Refining a nanobody against the RNA polymerase omega subunit

The nanobody covers a helical face, an exposed strand edge and the adjoining loops of DNA-directed RNA polymerase subunit omega from Sulfurovum sp. The helix presents long basic side chains, while the strand offers backbone hydrogen bonds and leads into an acidic tail. All structures and binding outcomes here are computational estimates, and none has been measured.

Target sequence: MRTEQLTAKAMEKVNFDKYLLANAVGKRAEKIANGAEVLLDYDTSGMKYTDIALREIAEGKITVSLEG

Starting nanobody: QVQLQESGGGLVQPGGSLRLSCAASGFTFSNYDMSWVRQAPEKGLEWVSTISPGGDTTYYKDSVKGRFTVSRDNAKNTLYLQMNSLKPEDAAQYYCARTDRYGGLFIIPNDALRGQGTQVTVSS

Modelled complex:
């Protein structure tokens, strides 16, 4: 999947809220960097954590919302 | 080991009400934020509501505010969702899940959906 198509799919998952998407990608990447299990079912060796998080959102492996 | 069982769904007319329940076991229910999420056909999972571990604080998706009320009974290890003024767009399979609170976000991984869900159908 091309990067532009991936981002479009992730935006759809957050109801086109770009601030939620940016925040969710960053926070999820941070959790992965700190040892949280990657939720993609294929090999992610060599991928940046932010790319992994974006894919998780785009593929519907996590559901996110703002606290407030 | 974590077990969640949703119930209380059904068929209602627009404007009707349903009360969903989520029975929890296999973990210390009162220590966790809990959420309701829903999935309509051909759509992804959608966050609906979250309640804090003590039940003091509740959060809602804008489109359900004023119509839905989340609550919990920690003595009975049960989460509830009172749904009033139901609309066709509320029709979905509803799931409860333990919720990660992190950095101003609620994060619900797919593998936190442990039950089979309960179907809510709204038809005229």
């Amino acid at each position: 999947m091309r990067t532009e198509q991936l981002t479009a799919k992730a935006m759809e998952k957050v109801n086109f809220d770009k601030y939620l998407l940016a925040n969710a990608v960053g926070k999820r990447a941070e959790k992965i960097a700190n040892g949280a299990e990657v939720l993609l079912d294929y090999d992610t060796s060599g991928m940046k954590y932010t790319d992994i998080a974006l894919r998780e959102i785009a593929e519907g492996k996590i559901t996110v919302s703002l606290e407030g | 080991q974590v077990q969640l069982q949703e119930s209380g769904g059904g068929l209602v007319q627009p404007g009707g009400s349903l009360r969903l329940s989520c029975a929890a076991s296999g973990f210390t229910f009162s220590n966790y934020d809990m959420s309701w999420v829903r999935q309509a056909p051909e759509k992804g999972l959608e966050w609906v509501s979250t309640i804090s571990p003590g039940g003091d604080t509740t959060y809602y998706k804008d489109s359900v505010k004023g119509r839905f009320t989340v609550s919990r009974d920690n003595a009975k290890n049960t989460l509830y969702l009172q749904m009033n003024s139901l609309k066709p767009e509320d029709a979905a399979q509803y799931y409860c899940a333990r919720t990660d609170r992190y950095g101003g976000l609620f994060i619900i991984p797919n593998d936190a959906l442990r039950g089979q869900g309960t179907q809510v159908t709204v038809s005229s």

Residues are numbered sequentially along each chain, without an antibody numbering scheme. The binder's third hypervariable loop, CDR3, lies along the target strand from Ile62 to Leu66. Each round modifies the reference, meaning the best design so far, and is judged against it.

Round 1. D100E/Y102F is strongly disfavored by the calculation. In the reference, binder Asp100 forms a salt bridge with target Lys31, and binder Tyr102 lies against target Lys27, Glu30 and Lys31, hydrogen bonding to Glu30. Both substitutions are conservative, yet the variant cannot be placed reliably on the target, and neither can be blamed alone.

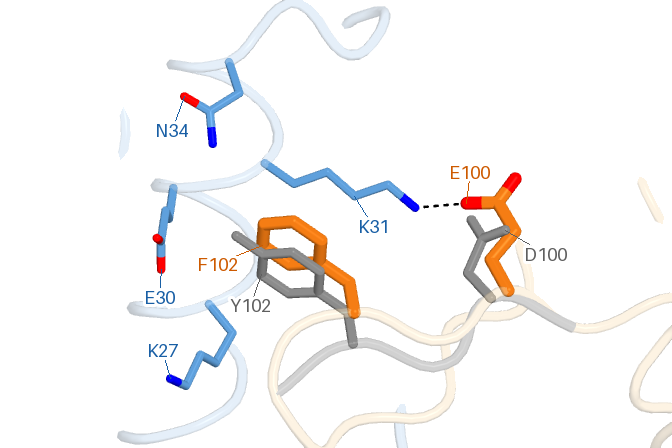
D100E/Y102F near target Lys27, Glu30 and Lys31, with old side chains in gray, new ones in orange and target residues in blue. Throughout, dashed lines are the polar contacts of just the one model drawn; the text follows the consensus of the predictions, so the two can differ.

Round 2. F106Q/I107M ranks far lower. Binder Phe106 normally pairs its backbone with target Ser65 and rests on Glu67, while binder Ile107 meets target Ile62 and Val64. No dependable complex emerges for the variant. Two flexible side chains may support this strand pairing less well.

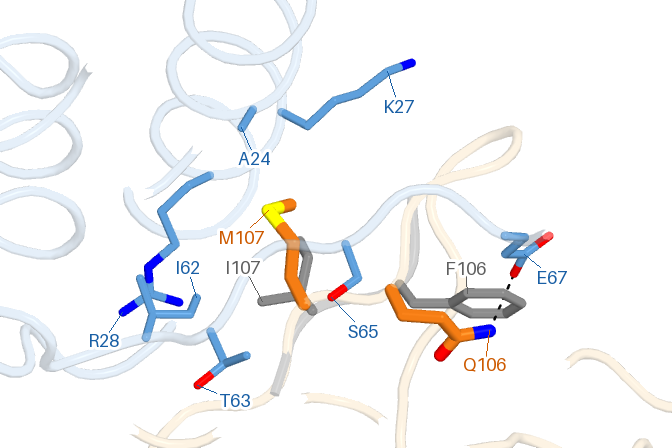
F106Q/I107M with target Ala24, Arg28, Ile62, Ser65 and Glu67.

Round 3. With Y59H/Y102F/F106I, predicted affinity rises, and this becomes the reference. Binder His59 keeps the tyrosine's contact with target Glu67 and adds a hydrogen bond to it. Binder Phe102 gives up target Glu30 but stays against Lys27 and Lys31. Binder Ile106, a branched residue suited to strands, retains the backbone bond to target Ser65 and now packs against it too. Nearby contacts also shift, with binder Pro109 easing away from target Leu39. The gain cannot be assigned to any one substitution.

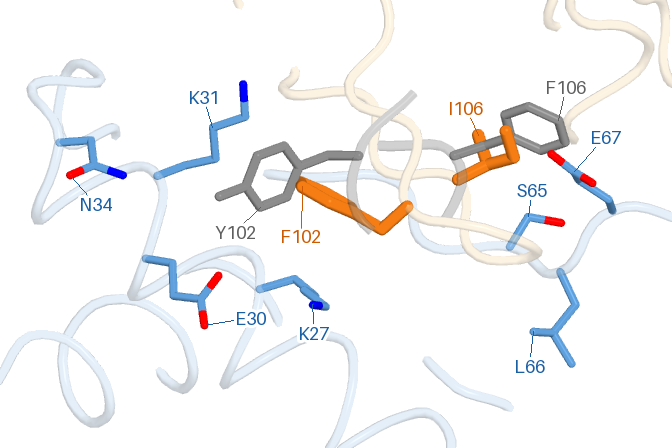
Y102F and F106I with target Lys27, Glu30, Lys31, Ser65 and Glu67.

Round 4. P109L outperforms the reference in silico by a wide margin and is carried forward. Binder Pro109 only grazes target Arg28, Leu39, Lys61 and Ile62, whereas leucine settles against Leu39. The longer nonpolar side chain probably fills space that proline leaves open. Farther away, binder Asp62 gains a backbone hydrogen bond with target Gly68.

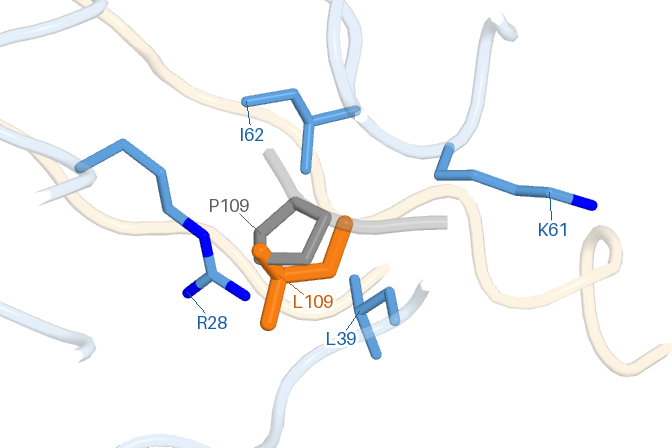
P109L among target Arg28, Leu39, Lys61 and Ile62.

Round 5. R101H/I108N is much less likely to bind, by the model. Binder Arg101 has a salt bridge with target Glu67, which histidine replaces with a hydrogen bond. Binder Asn108 keeps the isoleucine's backbone bond to target Thr63. Histidine may fit less well, or asparagine may be a poorer strand residue, but the pair does not separate these possibilities.

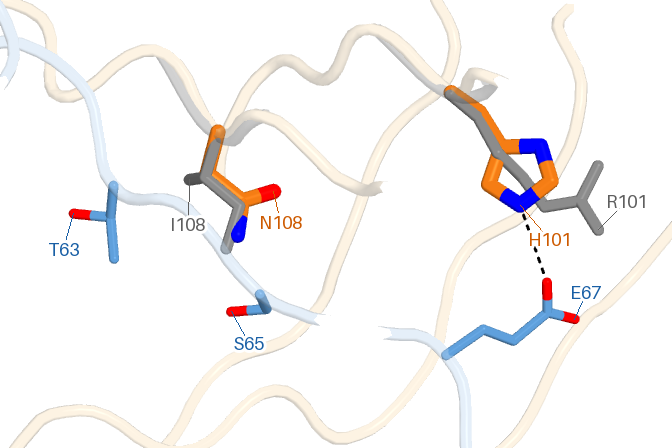
R101H/I108N beside target Thr63, Ser65 and Glu67.

Round 6. For H59Y/R101K/L105H, predicted affinity falls steeply. In the reference, binder His59 and Arg101 both engage target Glu67, and binder Leu105 sits against target Asn23, Ala24 and Lys27. Polar histidine may be a poor replacement for that leucine, although the variant's placement is too uncertain to show its contacts.

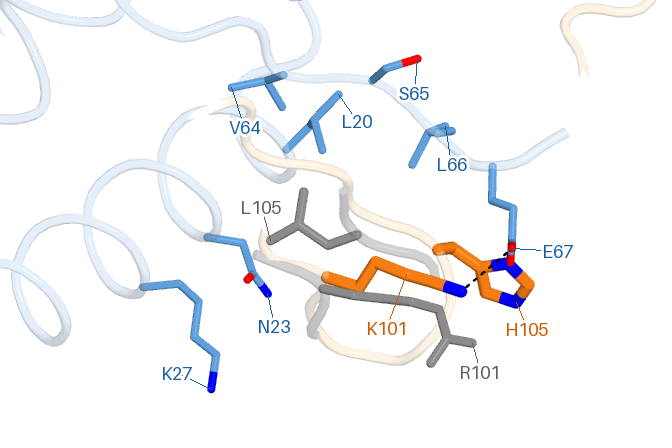
R101K and L105H with target Leu20, Asn23, Lys27 and Glu67.

Round 7. N110Y underperforms badly in silico. Binder Asn110 pairs its backbone with target Lys61, touches Lys61 and Ile62, and hydrogen bonds to Thr63. Tyrosine preserves only the Lys61 interactions. Its hydroxyl sits at the far end of a rigid ring, probably too distant to replace the compact amide.

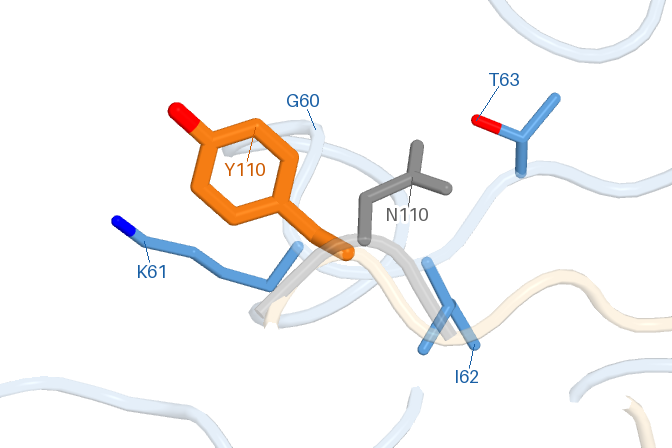
N110Y alongside target Gly60, Lys61, Ile62 and Thr63.

Round 8. The calculation heavily disfavors F102Q. Like phenylalanine, binder Gln102 contacts target Lys27 and Lys31, but the neighboring salt bridge from binder Asp100 to target Lys31 disappears. A flat nonpolar ring plausibly covers the hydrocarbon stems of these lysines better and helps position them.

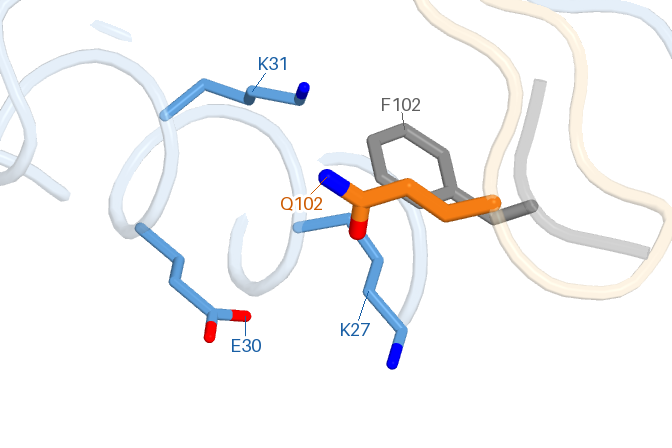
F102Q next to target Lys27, Glu30 and Lys31.

Round 9. N110E ranks far below the reference. Binder Glu110 holds on to target Lys61 but loses the Ile62 contact and the Thr63 hydrogen bond, just as tyrosine does. No salt bridge appears despite the nearby lysine. Matching losses from such different side chains suggest that asparagine's size and bonding geometry matter here.

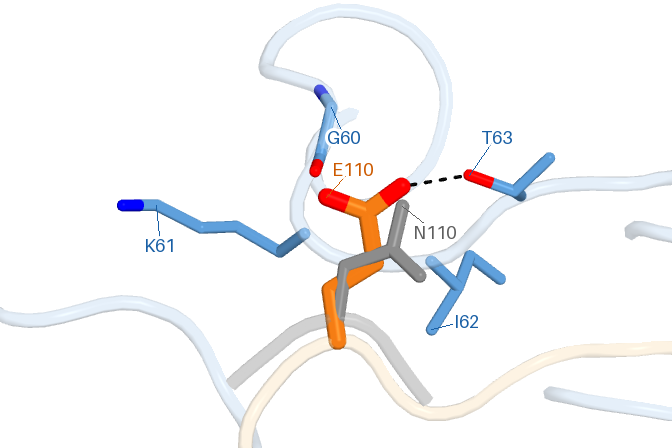
N110E with target Gly60, Lys61, Ile62 and Thr63.

Round 10. D100E is favored by the calculation and joins the reference. Binder Asp100 forms its salt bridge with target Lys31, while glutamate bridges to Arg28 and lies against both. The extra methylene appears to supply the reach. Binder Glu100 and Phe102, disfavored together in round 1, now coexist in the reference, so a substitution's effect can depend on the surrounding sequence.

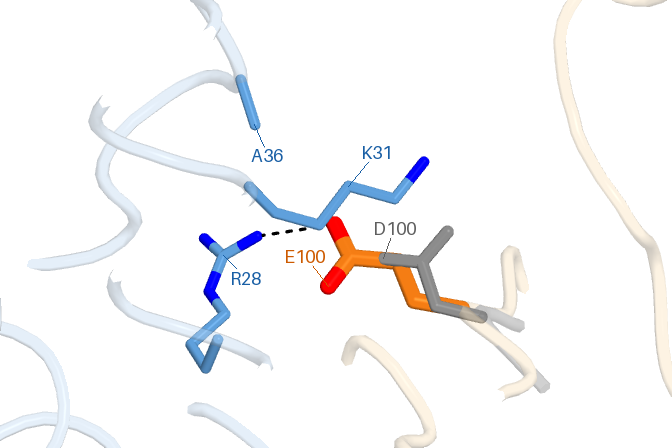
D100E near target Arg28, Lys31 and Ala36.

Round 11. G104Y/I106L leaves predicted affinity about level, and the reference stands. Binder Tyr104 keeps glycine's backbone bond with target Glu67 and adds packing there, while binder Leu106 reproduces isoleucine's contacts with target Ser65 and Glu67. The substitutions could each be neutral or could offset one another.

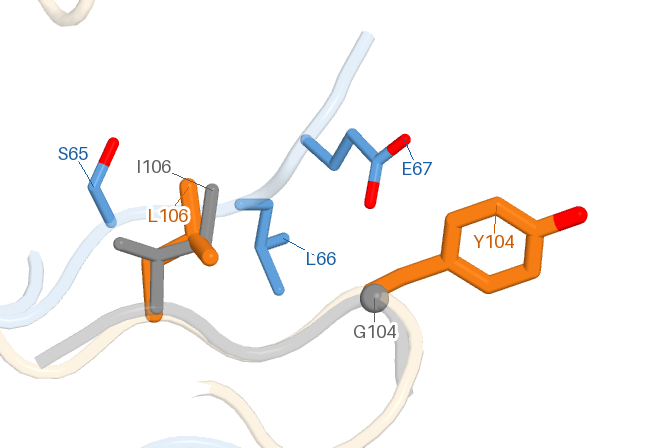
G104Y/I106L along target Ser65, Leu66 and Glu67.

Round 12. G104L/I108N/N110T ranks much lower. In the reference, binder Gly104, Ile108 and Asn110 make backbone bonds with target Glu67, Thr63 and Lys61, respectively, and all of these vanish. Binder Leu104 instead meets target Asn23 and Ala24, binder Asn108 touches target Leu39, and binder Thr110 merely leans on target Lys61. The loop seems to have slipped out of its strand pairing.

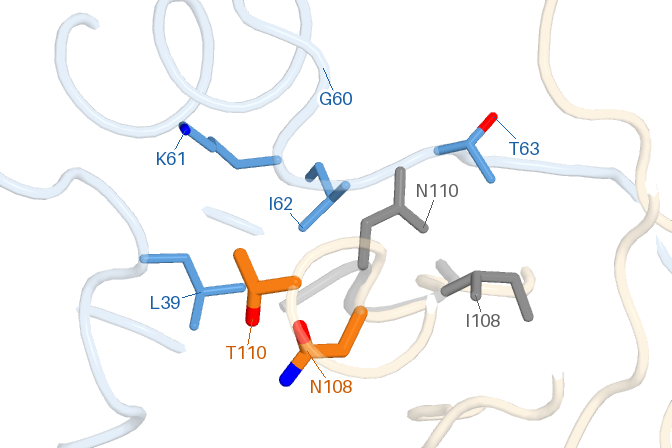
I108N and N110T with target Leu39, Lys61, Ile62 and Thr63.

Round 13. With E100D/F102Y/L109P, which restores three starting residues, predicted affinity falls sharply. The salt bridge from binder position 100 moves from target Arg28 back to Lys31. Binder Tyr102 touches target Lys27 but no longer Lys31, and binder Pro109 scarcely reaches target Leu39. This agrees with rounds 4 and 10, though it does not isolate the tyrosine's effect.

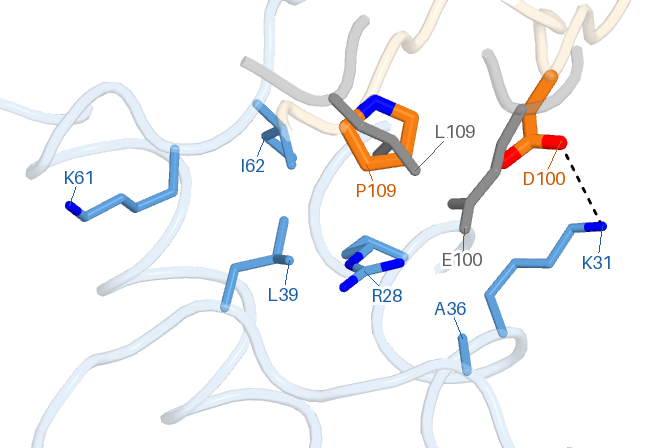
E100D and L109P with target Arg28, Lys31, Leu39 and Ile62.

Round 14. P53A/R101Y is more likely to bind, by the model, and both substitutions are kept. Binder Tyr101 exchanges arginine's salt bridge with target Glu67 for a hydrogen bond plus packing. Binder position 53 has no consistent target contact as either proline or alanine. Tyrosine is thus the more obvious explanation, but an indirect contribution from alanine remains possible.

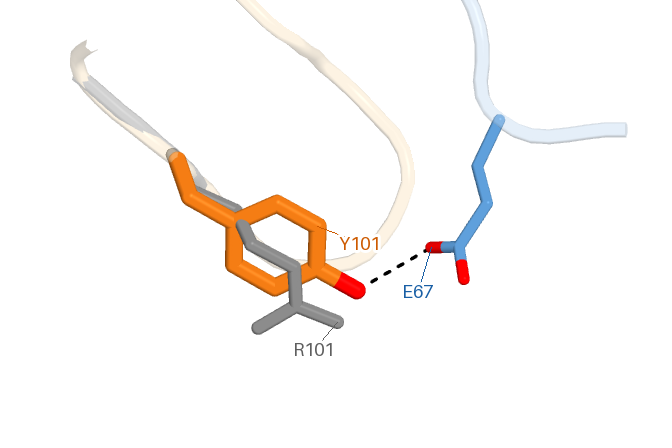
R101Y beside target Glu67.

Round 15. I106L, this time alone, underperforms in silico. Binder Leu106 keeps the backbone bond with target Ser65 and the packing against Ser65 and Glu67, and even adds Leu66. The contacts therefore do not explain the decline. Isoleucine's greater preference for strands might, with the cost masked in round 11 by G104Y or the different background.

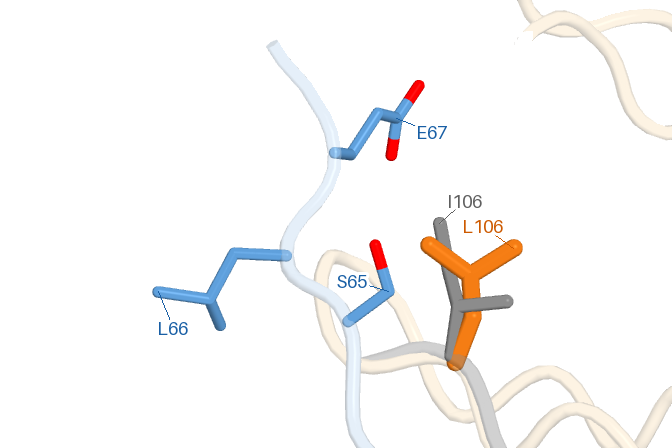
I106L against target Ser65, Leu66 and Glu67.

Round 16. H59Y/R98Y/I108T is disfavored by a large margin in the calculation. Binder Tyr59 lacks histidine's hydrogen bond to target Glu67, and replacing binder Arg98 removes a salt bridge with target Glu37. Binder Thr108 keeps the backbone bond to target Thr63 but loses isoleucine's packing there. Binder Leu45 and Tyr101 also stop packing against target Thr63 and Glu67, respectively. Any of these losses could contribute.

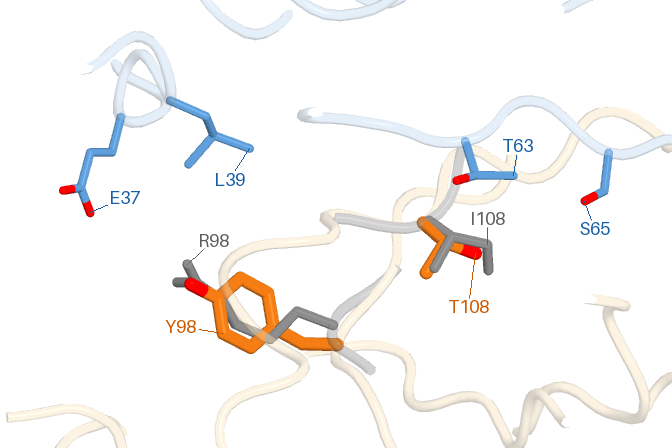
R98Y and I108T with target Glu37, Leu39, Thr63 and Ser65.

The best design overall is the reference from round 14. It carries P53A/Y59H/D100E/R101Y/Y102F/F106I/P109L and ranks far higher than the starting nanobody.

Final nanobody: QVQLQESGGGLVQPGGSLRLSCAASGFTFSNYDMSWVRQAPEKGLEWVSTISAGGDTTHYKDSVKGRFTVSRDNAKNTLYLQMNSLKPEDAAQYYCARTEYFGGLIIILNDALRGQGTQVTVSS

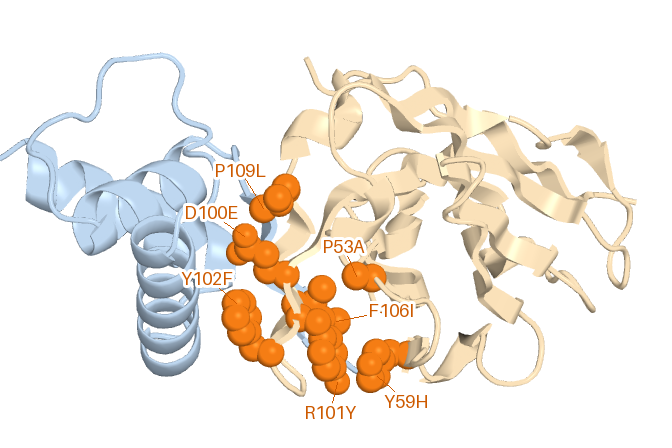
The whole final complex, with the target in pale blue, the binder in pale orange and side chains that differ from the start as orange spheres.

The predictions favor a binder whose CDR3 pairs with the target's strand edge, using the backbones of binder positions 104, 106, 108 and 110 to meet target Glu67, Ser65, Thr63 and Lys61. Along that binder segment, they prefer isoleucine to leucine at 106, retain isoleucine at 108, and favor a compact asparagine at 110 that hydrogen bonds to target Thr63.

Around this pairing, the model prefers nonpolar side chains: binder Leu109 on target Leu39, binder Phe102 across target Lys27 and Lys31, and binder Leu105 and Ile107 against the helix. It matches the target's charges with well-placed partners, setting binder Glu100 against target Arg28, binder Arg98 against target Glu37, and the hydrogen-bonding rings of binder His59 and Tyr101 against target Glu67.

The clearest things to avoid in the binder are proline at 109, glutamine at 102, and tyrosine or glutamate at 110. Polar replacements at 105, 106 and 108 also look unfavorable, although they appear only in combination with other substitutions.